The target is PtsN, a PTS IIA-like nitrogen-regulatory protein from Magnetospirillum fulvum: MNLMKIGDLIQPQSVLTGVRVGCKREALGLLARQAASRTGQPERAILNALVDRERLGSTGVGSGIAVPHARLPGLDSLCAVFLKLDRAIDFDAIDEQPVDLLILLLSSETAGADHLRTLSQVCRMLRDDHVCQTLRRTTNATELYSFLIGQLGLVQAIPPA

The starting design is a helical minibinder of 91 residues: DDEIKELLDVFFELVFEFFGIPEDKKKLRAILRKIALKELDKFKKIYADDDDDGGGDEELSEDELLQILESVLLRVMVGEFEKLIKKLKKQ

Predicted structure:
Amino acid sequence: MNLMKIGDLIQPQSVLTGVRVGCKREALGLLARQAASRTGQPERAILNALVDRERLGSTGVGSGIAVPHARLPGLDSLCAVFLKLDRAIDFDAIDEQPVDLLILLLSSETAGADHLRTLSQVCRMLRDDHVCQTLRRTTNATELYSFLIGQLGLVQAIPPA
Amino acid sequence: DDEIKELLDVFFELVFEFFGIPEDKKKLRAILRKIALKELDKFKKIYADDDDDGGGDEELSEDELLQILESVLLRVMVGEFEKLIKKLKKQ
Repeated sequence: MNLMKIGDLIQPQSVLTGVRVGCKREALGLLARQAASRTGQPERAILNALVDRERLGSTGVGSGIAVPHARLPGLDSLCAVFLKLDRAIDFDAIDEQPVDLLILLLSSETAGADHLRTLSQVCRMLRDDHVCQTLRRTTNATELYSFLIGQLGLVQAIPPA
Repeated sequence: DDEIKELLDVFFELVFEFFGIPEDKKKLRAILRKIALKELDKFKKIYADDDDDGGGDEELSEDELLQILESVLLRVMVGEFEKLIKKLKKQ
């Protein structure tokens, strides 16, 4: 039984809104900086891992959404950062749509199957049109955080159909 | 060894959650295995230019397998293989 505390995955300061970046690399840079602040890991190492992962294929999953992710040595637990952009950017997404919603996932190298489970849970949440509509309409970071925590709790609690 | 089996079991469970359980699970597993092997070849080509690796029968490390399954899972979730998986469910 894998019981993950939602507060360990995402924290209020890890929810960024009202942000503009000019390109994919700047978005990854901002995510890496926030993740570095939260995890104590070097910003450059996080950014390099994210860029290296993008070389294997874009993490833009479509419908304006990207899930940049990587595994890093030295992490104790999973880390997520949510970013909502005021203006969508080109992210080389599979459906060629620009991206305005990003969730960064960082895992420890020892997470194993937990990495796959968490990635799936985040992607499953973000394929729900109602969830994404609410995320895009909500401008207050505290409200976004509360909504995200609630949605992640629902995905973890509901068995797969 | 047991960790590799666990990763594969979780991977297939997650794929089945997204698309439902097909009538021919063996066919779906075979197709996903082919896709994973194709991703493995792509992954090895990216890193092979940095080191000399003369083995033809290399076993996957847990880290390599996890990276490949991660890539395949993301591709499945973005619908790149959706047409193929839907064909399998209709059979």

The site centers on a target helix, where Leu116, Leu119 and Cys123 offer a nonpolar surface leading to Arg124 and Arg127. Beside it lie the target's Val61, His69 and Arg71, and another helix carrying Arg53, Arg55 and Leu56.

All structures and outcomes here come from computation, with nothing measured at the bench. Each variant makes substitutions in the current lead, the best binder design so far, and is compared with it.

## Position 50

What does leucine do in place of Asp50, a residue on the binder's second helix with no steady hold on the target?

The substitution is computed to be favorable, and the variant becomes the current lead. Leu50 rests against target Arg55, while binder Ser71 gains a hydrogen bond to target Arg53. Removing a short, charged side chain may let this edge of the binder settle closer.

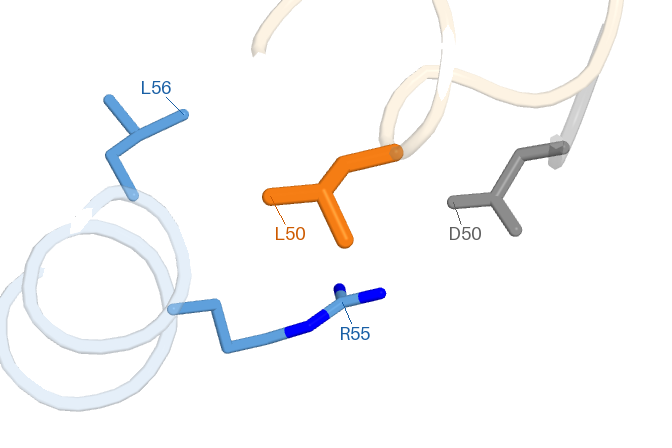
Leucine (orange) in place of Asp50 (gray), with target Arg55 and Leu56 (blue). Only one of the repeated predictions is pictured each time, with dashes for its possible hydrogen bonds; some don't hold up in repeat predictions, and the text doesn't count them.

## Position 80

Does aspartate in place of Glu80 matter, on the fourth helix and without a lasting target contact?

The computed effect is neutral, so Glu80 stays. Aspartate finds no partner either, and shortening a free side chain while keeping its charge probably changes little.

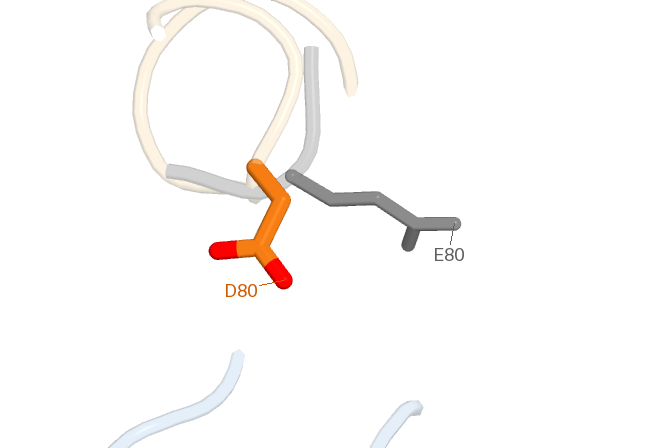
Aspartate in place of Glu80, with no target residue near enough to draw.

## Position 77

Met77, at the end of the binder's third helix, lies against target Ser120 and Cys123. What happens with serine in its place?

The prediction is about the same, and methionine is retained. Serine only grazes target Val61 and Cys123, but binder Arg75 now meets target Ile94, and binder Asp63 no longer sits near the like charge of target Glu109. These shifts may offset the lost packing.

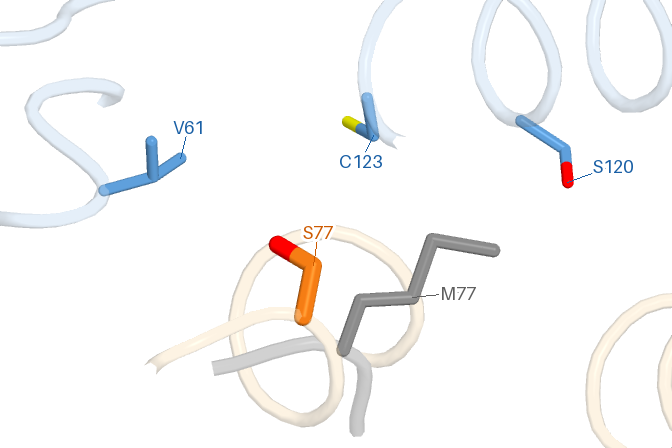
Serine in place of Met77, with target Val61, Ser120 and Cys123.

## Positions 7, 47, 67 and 73

What about methionine in place of Leu7, phenylalanine in place of Tyr47, alanine in place of Gln67 and tryptophan in place of Leu73? Leu7 touches target Gly112 and Ala113, the next two touch target Leu56, and Leu73 covers target Leu116, Leu119 and Ser120.

Together they are computed to be strongly unfavorable and are dropped. The binder can no longer be placed reliably. Tryptophan may be too bulky for the middle of the interface, though no single substitution can be blamed.

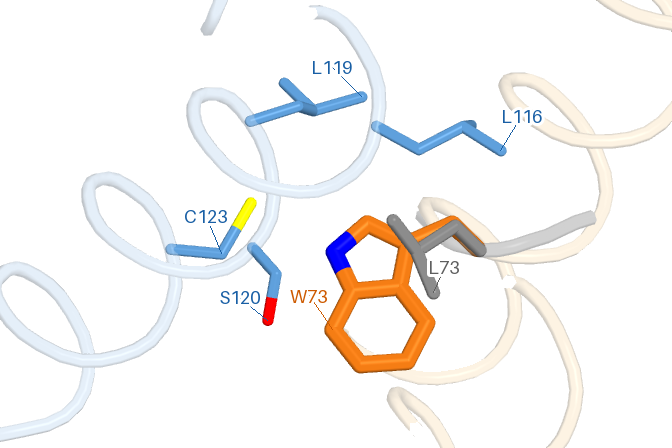
Tryptophan in place of Leu73, with target Leu116, Leu119, Ser120 and Cys123.

## Position 50 again

How does glutamine fare in place of Leu50, which leans on target Arg55?

It is computed to be neutral, and leucine stays. Glutamine merely brushes target Leu56, which suggests that the earlier gain owes more to removing aspartate than to leucine's particular packing.

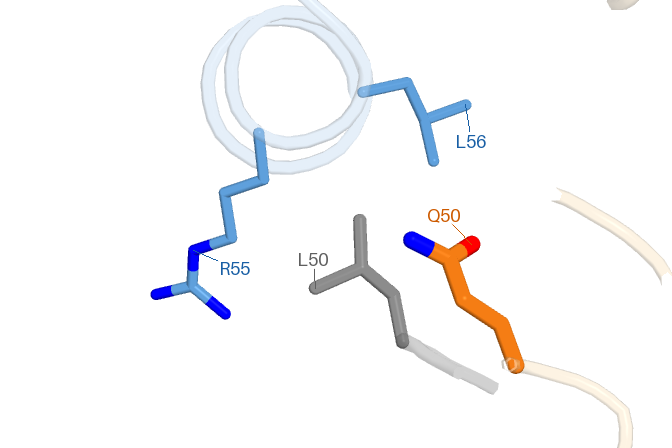
Glutamine in place of Leu50, with target Arg55 and Leu56.

## Positions 14, 67, 73 and 82

What follows from lysine in place of Leu14, isoleucine in place of Gln67, glutamine in place of Leu73 and leucine in place of Glu82? Both original leucines touch target Leu116 and Ser120, Gln67 meets target Leu56, and Glu82 forms a salt bridge with target Arg127.

This variant is computed to be highly unfavorable and is set aside, with no dependable binding arrangement. Putting polar groups over a nonpolar patch is a plausible cause, since burying them means stripping away water. Losing the salt bridge could also contribute.

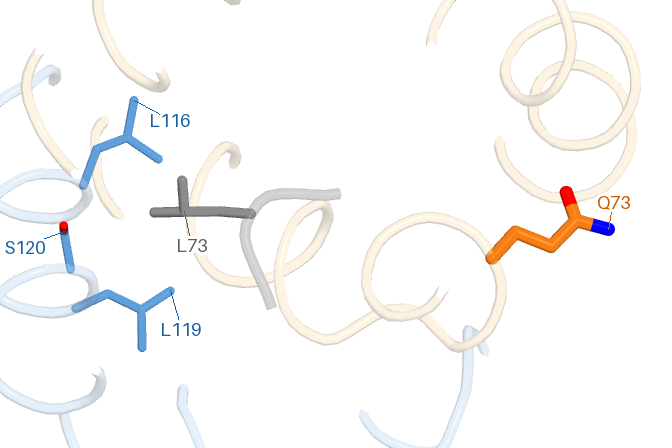
Glutamine in place of Leu73, with target Leu116, Leu119 and Ser120.

## Positions 11, 18, 69 and 70

How does the binder take tryptophan in place of Phe11, histidine in place of Phe18, glutamate in place of Leu69 and lysine in place of Glu70? Phe11 grazes target Leu116, Leu69 rests on it, and Phe18 covers target Cys123, Arg124 and Arg127. Glu70 bonds with target Arg71 and His115.

The computed result is very unfavorable, leaving the current lead unchanged. The variant's position on the target is uncertain, so any explanation is tentative: it puts a charge by target Leu116 and a like charge by target Arg71.

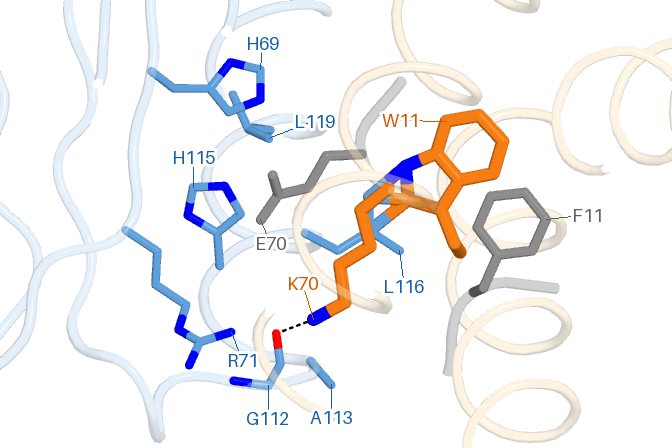
Lysine in place of Glu70 and tryptophan in place of Phe11, with target residues including His69, Arg71, His115 and Leu116.

## Position 74

On the binder's third helix, Leu74 nestles among target Thr59, Val61, His69 and Leu119. What does threonine do in its place?

It is computed to be unfavorable, so leucine remains. Threonine makes only faint contact with target Val61, His69 and Leu119, and binder Gln67 loses target Leu56. The shorter, more polar side chain probably underfills this largely nonpolar hollow.

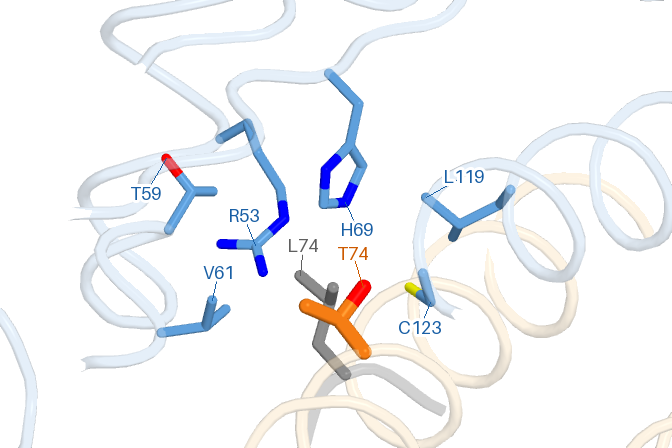
Threonine in place of Leu74, with target residues including Thr59, Val61, His69 and Leu119.

## Position 70

Binder Glu70 lies against target His69, His115, Leu116 and Leu119, with a hydrogen bond to His115 and a salt bridge to target Arg71. What about phenylalanine in its place?

The exchange is computed to be unfavorable and is not kept. The ring touches the same four residues but makes neither polar bond, and binder Gln67 again leaves target Leu56. A rigid, bulky ring may fit poorly here while offering nothing for the bonds it removes.

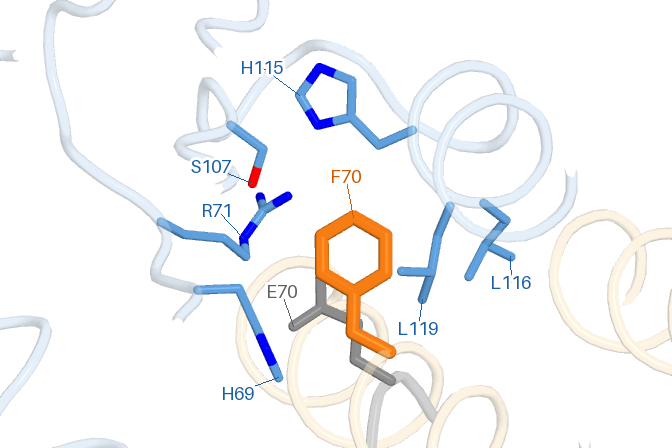
Phenylalanine in place of Glu70, with target residues including His69, Arg71, His115 and Leu119.

## Positions 10, 11, 66 and 77

What comes of serine in place of Val10, tyrosine in place of Phe11, lysine in place of Leu66 and phenylalanine in place of Met77? Val10 touches target Ala113 and Arg117, and Phe11 skims target Leu116. Leu66 meets target Arg71, Gly112 and Leu116, while Met77 meets target Ser120 and Cys123.

Computed to be strongly unfavorable, the set is discarded. No trustworthy complex emerges. Lysine between an arginine and a leucine is one suspect, but its effect cannot be separated from the others.

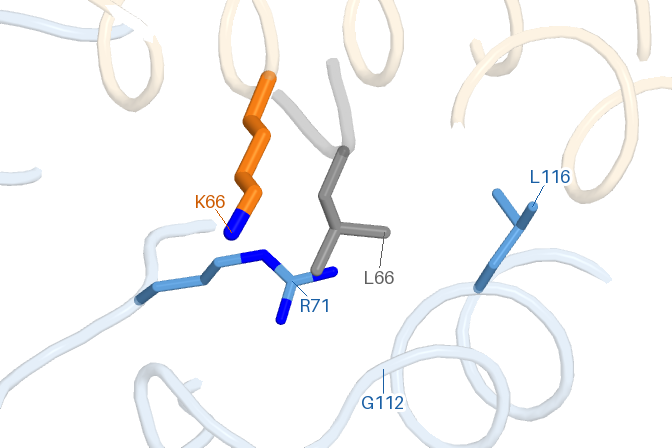
Lysine in place of Leu66, with target Arg71, Gly112 and Leu116.

## Position 46

What changes with alanine in place of Ile46, which reaches from the second helix to target Leu56?

The computed effect is negligible, and isoleucine stays. Alanine hardly reaches Leu56, and binder Gln67 loses its contact there too, so neither contact appears essential.

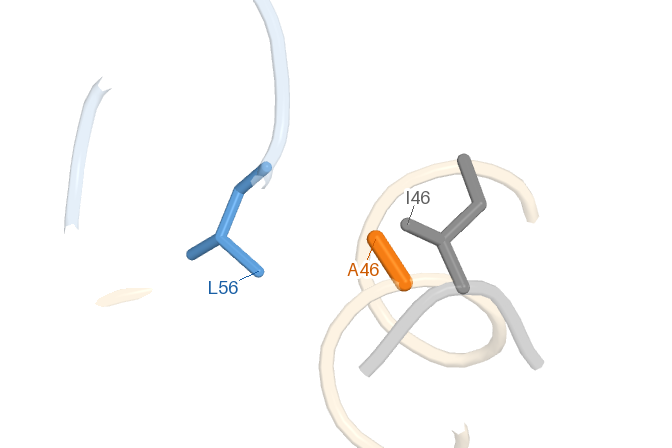
Alanine in place of Ile46, with target Leu56.

## Positions 14, 63, 66 and 82

How do tyrosine in place of Leu14, glutamate in place of Asp63, glycine in place of Leu66 and tyrosine in place of Glu82 combine? Both leucines help cover target Leu116, while Asp63 and Glu82 form salt bridges with target Arg71 and Arg127, respectively.

The combination is computed to be unfavorable and goes no further. Tyr14 hydrogen bonds to target Arg117 and Tyr82 leans on target Arg127, but both salt bridges and both leucine contacts with Leu116 vanish. Glu63 sits against the like-charged target Glu109, and Gly66 may loosen the helix. The losses probably outweigh the new contacts.

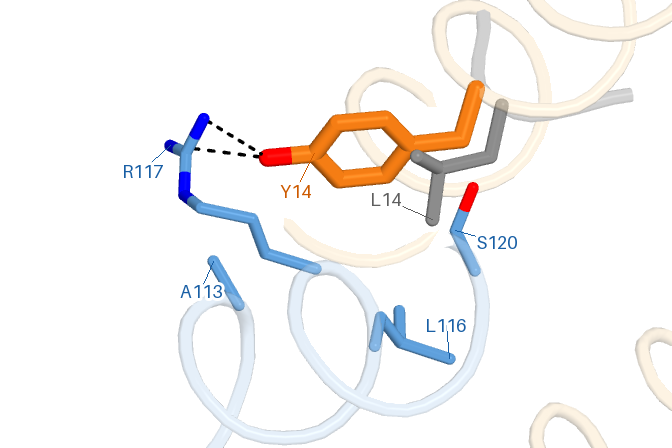
Tyrosine in place of Leu14, with target Ala113, Leu116, Arg117 and Ser120.

## Position 73

What does methionine do in place of Leu73, on the third helix facing target Leu116, Leu119 and Ser120?

This substitution is computed to be favorable and joins the current lead. Methionine touches the same three residues, so the contacts alone do not explain the gain. Its flexible, unbranched chain may follow the surface more closely.

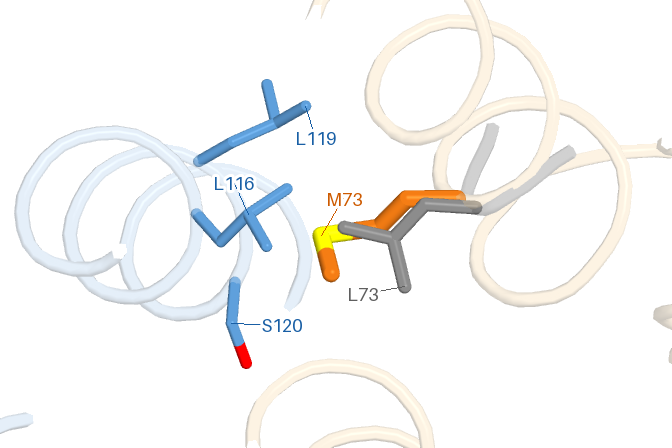
Methionine in place of Leu73, with target Leu116, Leu119 and Ser120.

## Position 81

Phe81, on the binder's fourth helix, has no consistent target partner. What happens with histidine in its place?

Histidine is computed to be favorable and is carried forward. It lies against target Arg127 and hydrogen bonds to it, while packing is lost between binder Glu82 and that arginine, and between binder Leu74 and target His69. A ring that can accept a hydrogen bond plausibly suits arginine better.

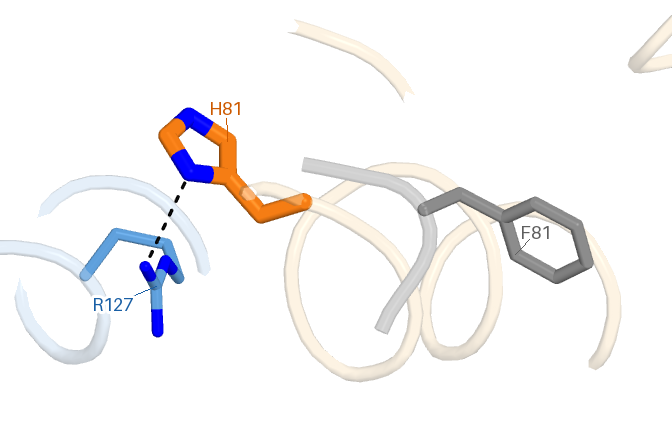
Histidine in place of Phe81, with target Arg127.

## Position 79

What about proline in place of Gly79, a loop residue in light contact with target Val61 and Ile94?

The variant is computed to be no better or worse, so glycine remains. Proline meets target Arg127 and binder Leu74 gains target Thr59, but binder Val78 and His81 give up packing. The stiffer loop seems to trade some contacts for others.

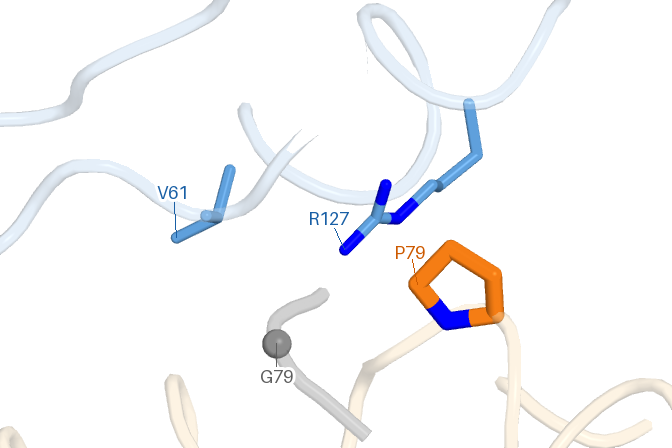
Proline in place of Gly79, with target Val61 and Arg127.

## Position 18

From the binder's first helix, Phe18 spreads across target Cys123, Arg124 and Arg127. How does glutamine do in its place?

The computed effect is sharply unfavorable, and the current lead stands. Glutamine touches target Ser120 and Arg124 and makes a backbone hydrogen bond with target Arg127, but it misses Cys123, and binder His81 stops packing against Arg127. With these neighbors, nothing appears to make up for the ring's broad surface.

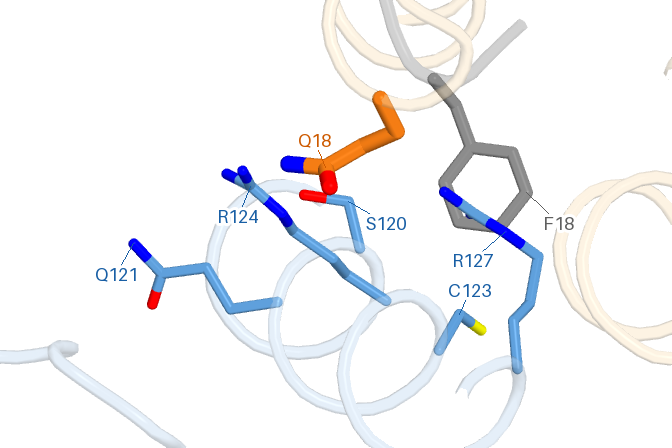
Glutamine in place of Phe18, with target Ser120, Gln121, Cys123, Arg124 and Arg127.

## Positions 18, 70, 71 and 78

What if glutamine in place of Phe18 comes with alanine in place of both Glu70 and Ser71, and phenylalanine in place of Val78? Phe18 and the loop residue Val78 share target Cys123 and Arg127, with Val78 also touching target Val61. Glu70 and Ser71 hydrogen bond to target His115 and Arg53, respectively.

The group is computed to be favorable, and all four enter the current lead. Phe78 keeps valine's partners and adds target Leu126, while Gln18 hydrogen bonds to target Ser120 and Arg127. Ala70 only skims the target, Ala71 meets target Leu56, and binder Leu74 gains target Thr59 and His69, although binder His81 loses its packing against Arg127.

The new ring may replace the nonpolar cover that Phe18 supplied, and the small alanines may let the third helix settle. No one substitution can take the credit, but the effect of Gln18 has to be judged together with its neighbors.

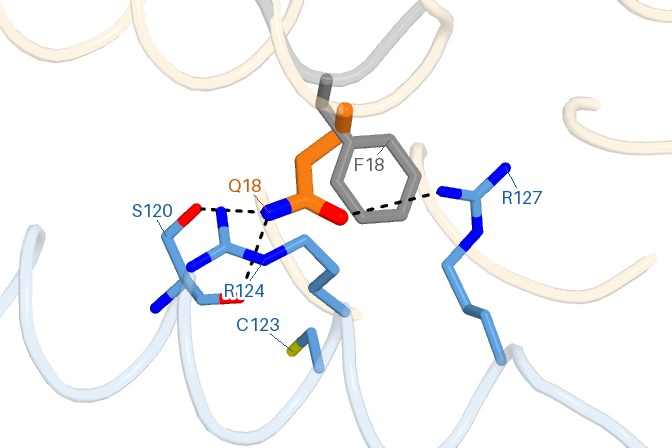
Glutamine in place of Phe18, with target Ser120, Cys123, Arg124 and Arg127.

## Positions 50, 74, 75 and 78

What results from valine in place of Leu50, asparagine in place of Arg75, and histidine in place of both Leu74 and Phe78? Leu50 touches target Arg55 and Leu56, and Arg75 grazes target Ile94. Leu74 and Phe78 together cover a patch that includes target Val61, Val67, Leu119, Cys123 and Leu126.

This variant is computed to be strongly unfavorable and is dropped. Its placement on the target is unreliable. Two polar rings probably suit that greasy patch poorly, though the other substitutions may share the blame.

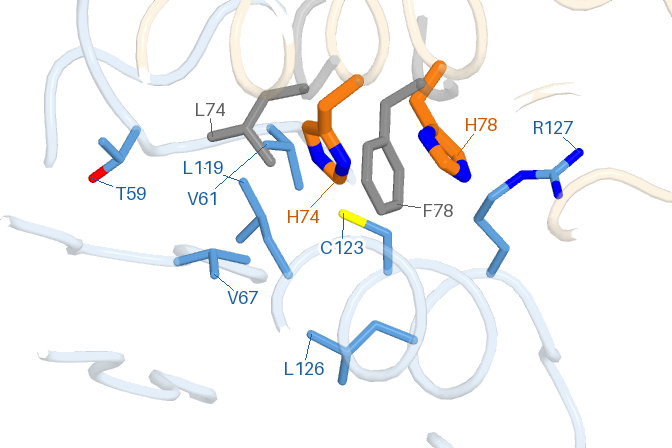
Histidine in place of Leu74 and Phe78, with target residues including Val61, Val67, Leu119, Cys123 and Leu126.

## What PtsN wants from a binder

The best design overall carries Gln18, Leu50, Ala70, Ala71, Met73, Phe78 and His81: DDEIKELLDVFFELVFEQFGIPEDKKKLRAILRKIALKELDKFKKIYADLDDDGGGDEELSEDELLQILAAVMLRVMFGEHEKLIKKLKKQ

It is computed to be far more favorable than the start, and its interface is predicted with confidence.

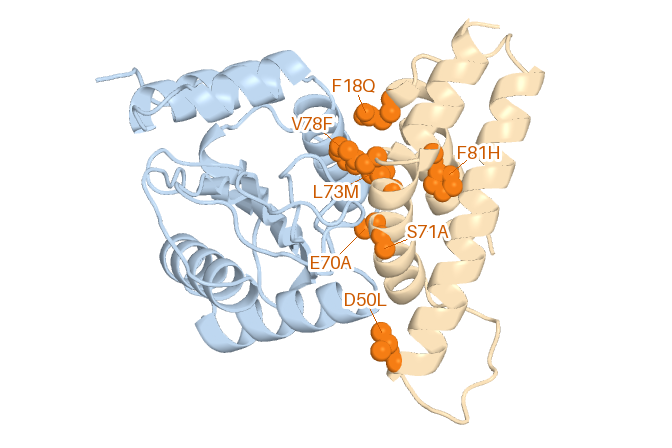
The final complex, with the target pale blue, the binder pale orange and side chains that differ from the start as orange spheres.

The predictions favor a continuous nonpolar strip on the binder. Flexible Met73 lies over target Leu116 and Leu119, Leu74 fills the hollow by target Val61, and Phe78 reaches target Cys123 and Leu126. Binder leucines 7, 14, 66 and 69 complete the cover around target Leu116.

At the edges, they favor an uncharged residue at binder position 50 and polar partners near target Arg127. In the final model, binder Gln18 and Glu82 bond to that arginine, while His81, favorable when introduced, no longer holds a steady contact. Gln18 is favored only alongside Ala70, Ala71 and Phe78, and without them phenylalanine is much preferred. Binder positions 46, 77, 79 and 80 each tolerate the one substitution tested there alone.

The predictions argue against a short polar residue at binder position 74 and a bulky ring at 70. Less certainly, because those substitutions come in groups, they also disfavor tryptophan at 73 and charged or polar side chains in the heart of the nonpolar strip.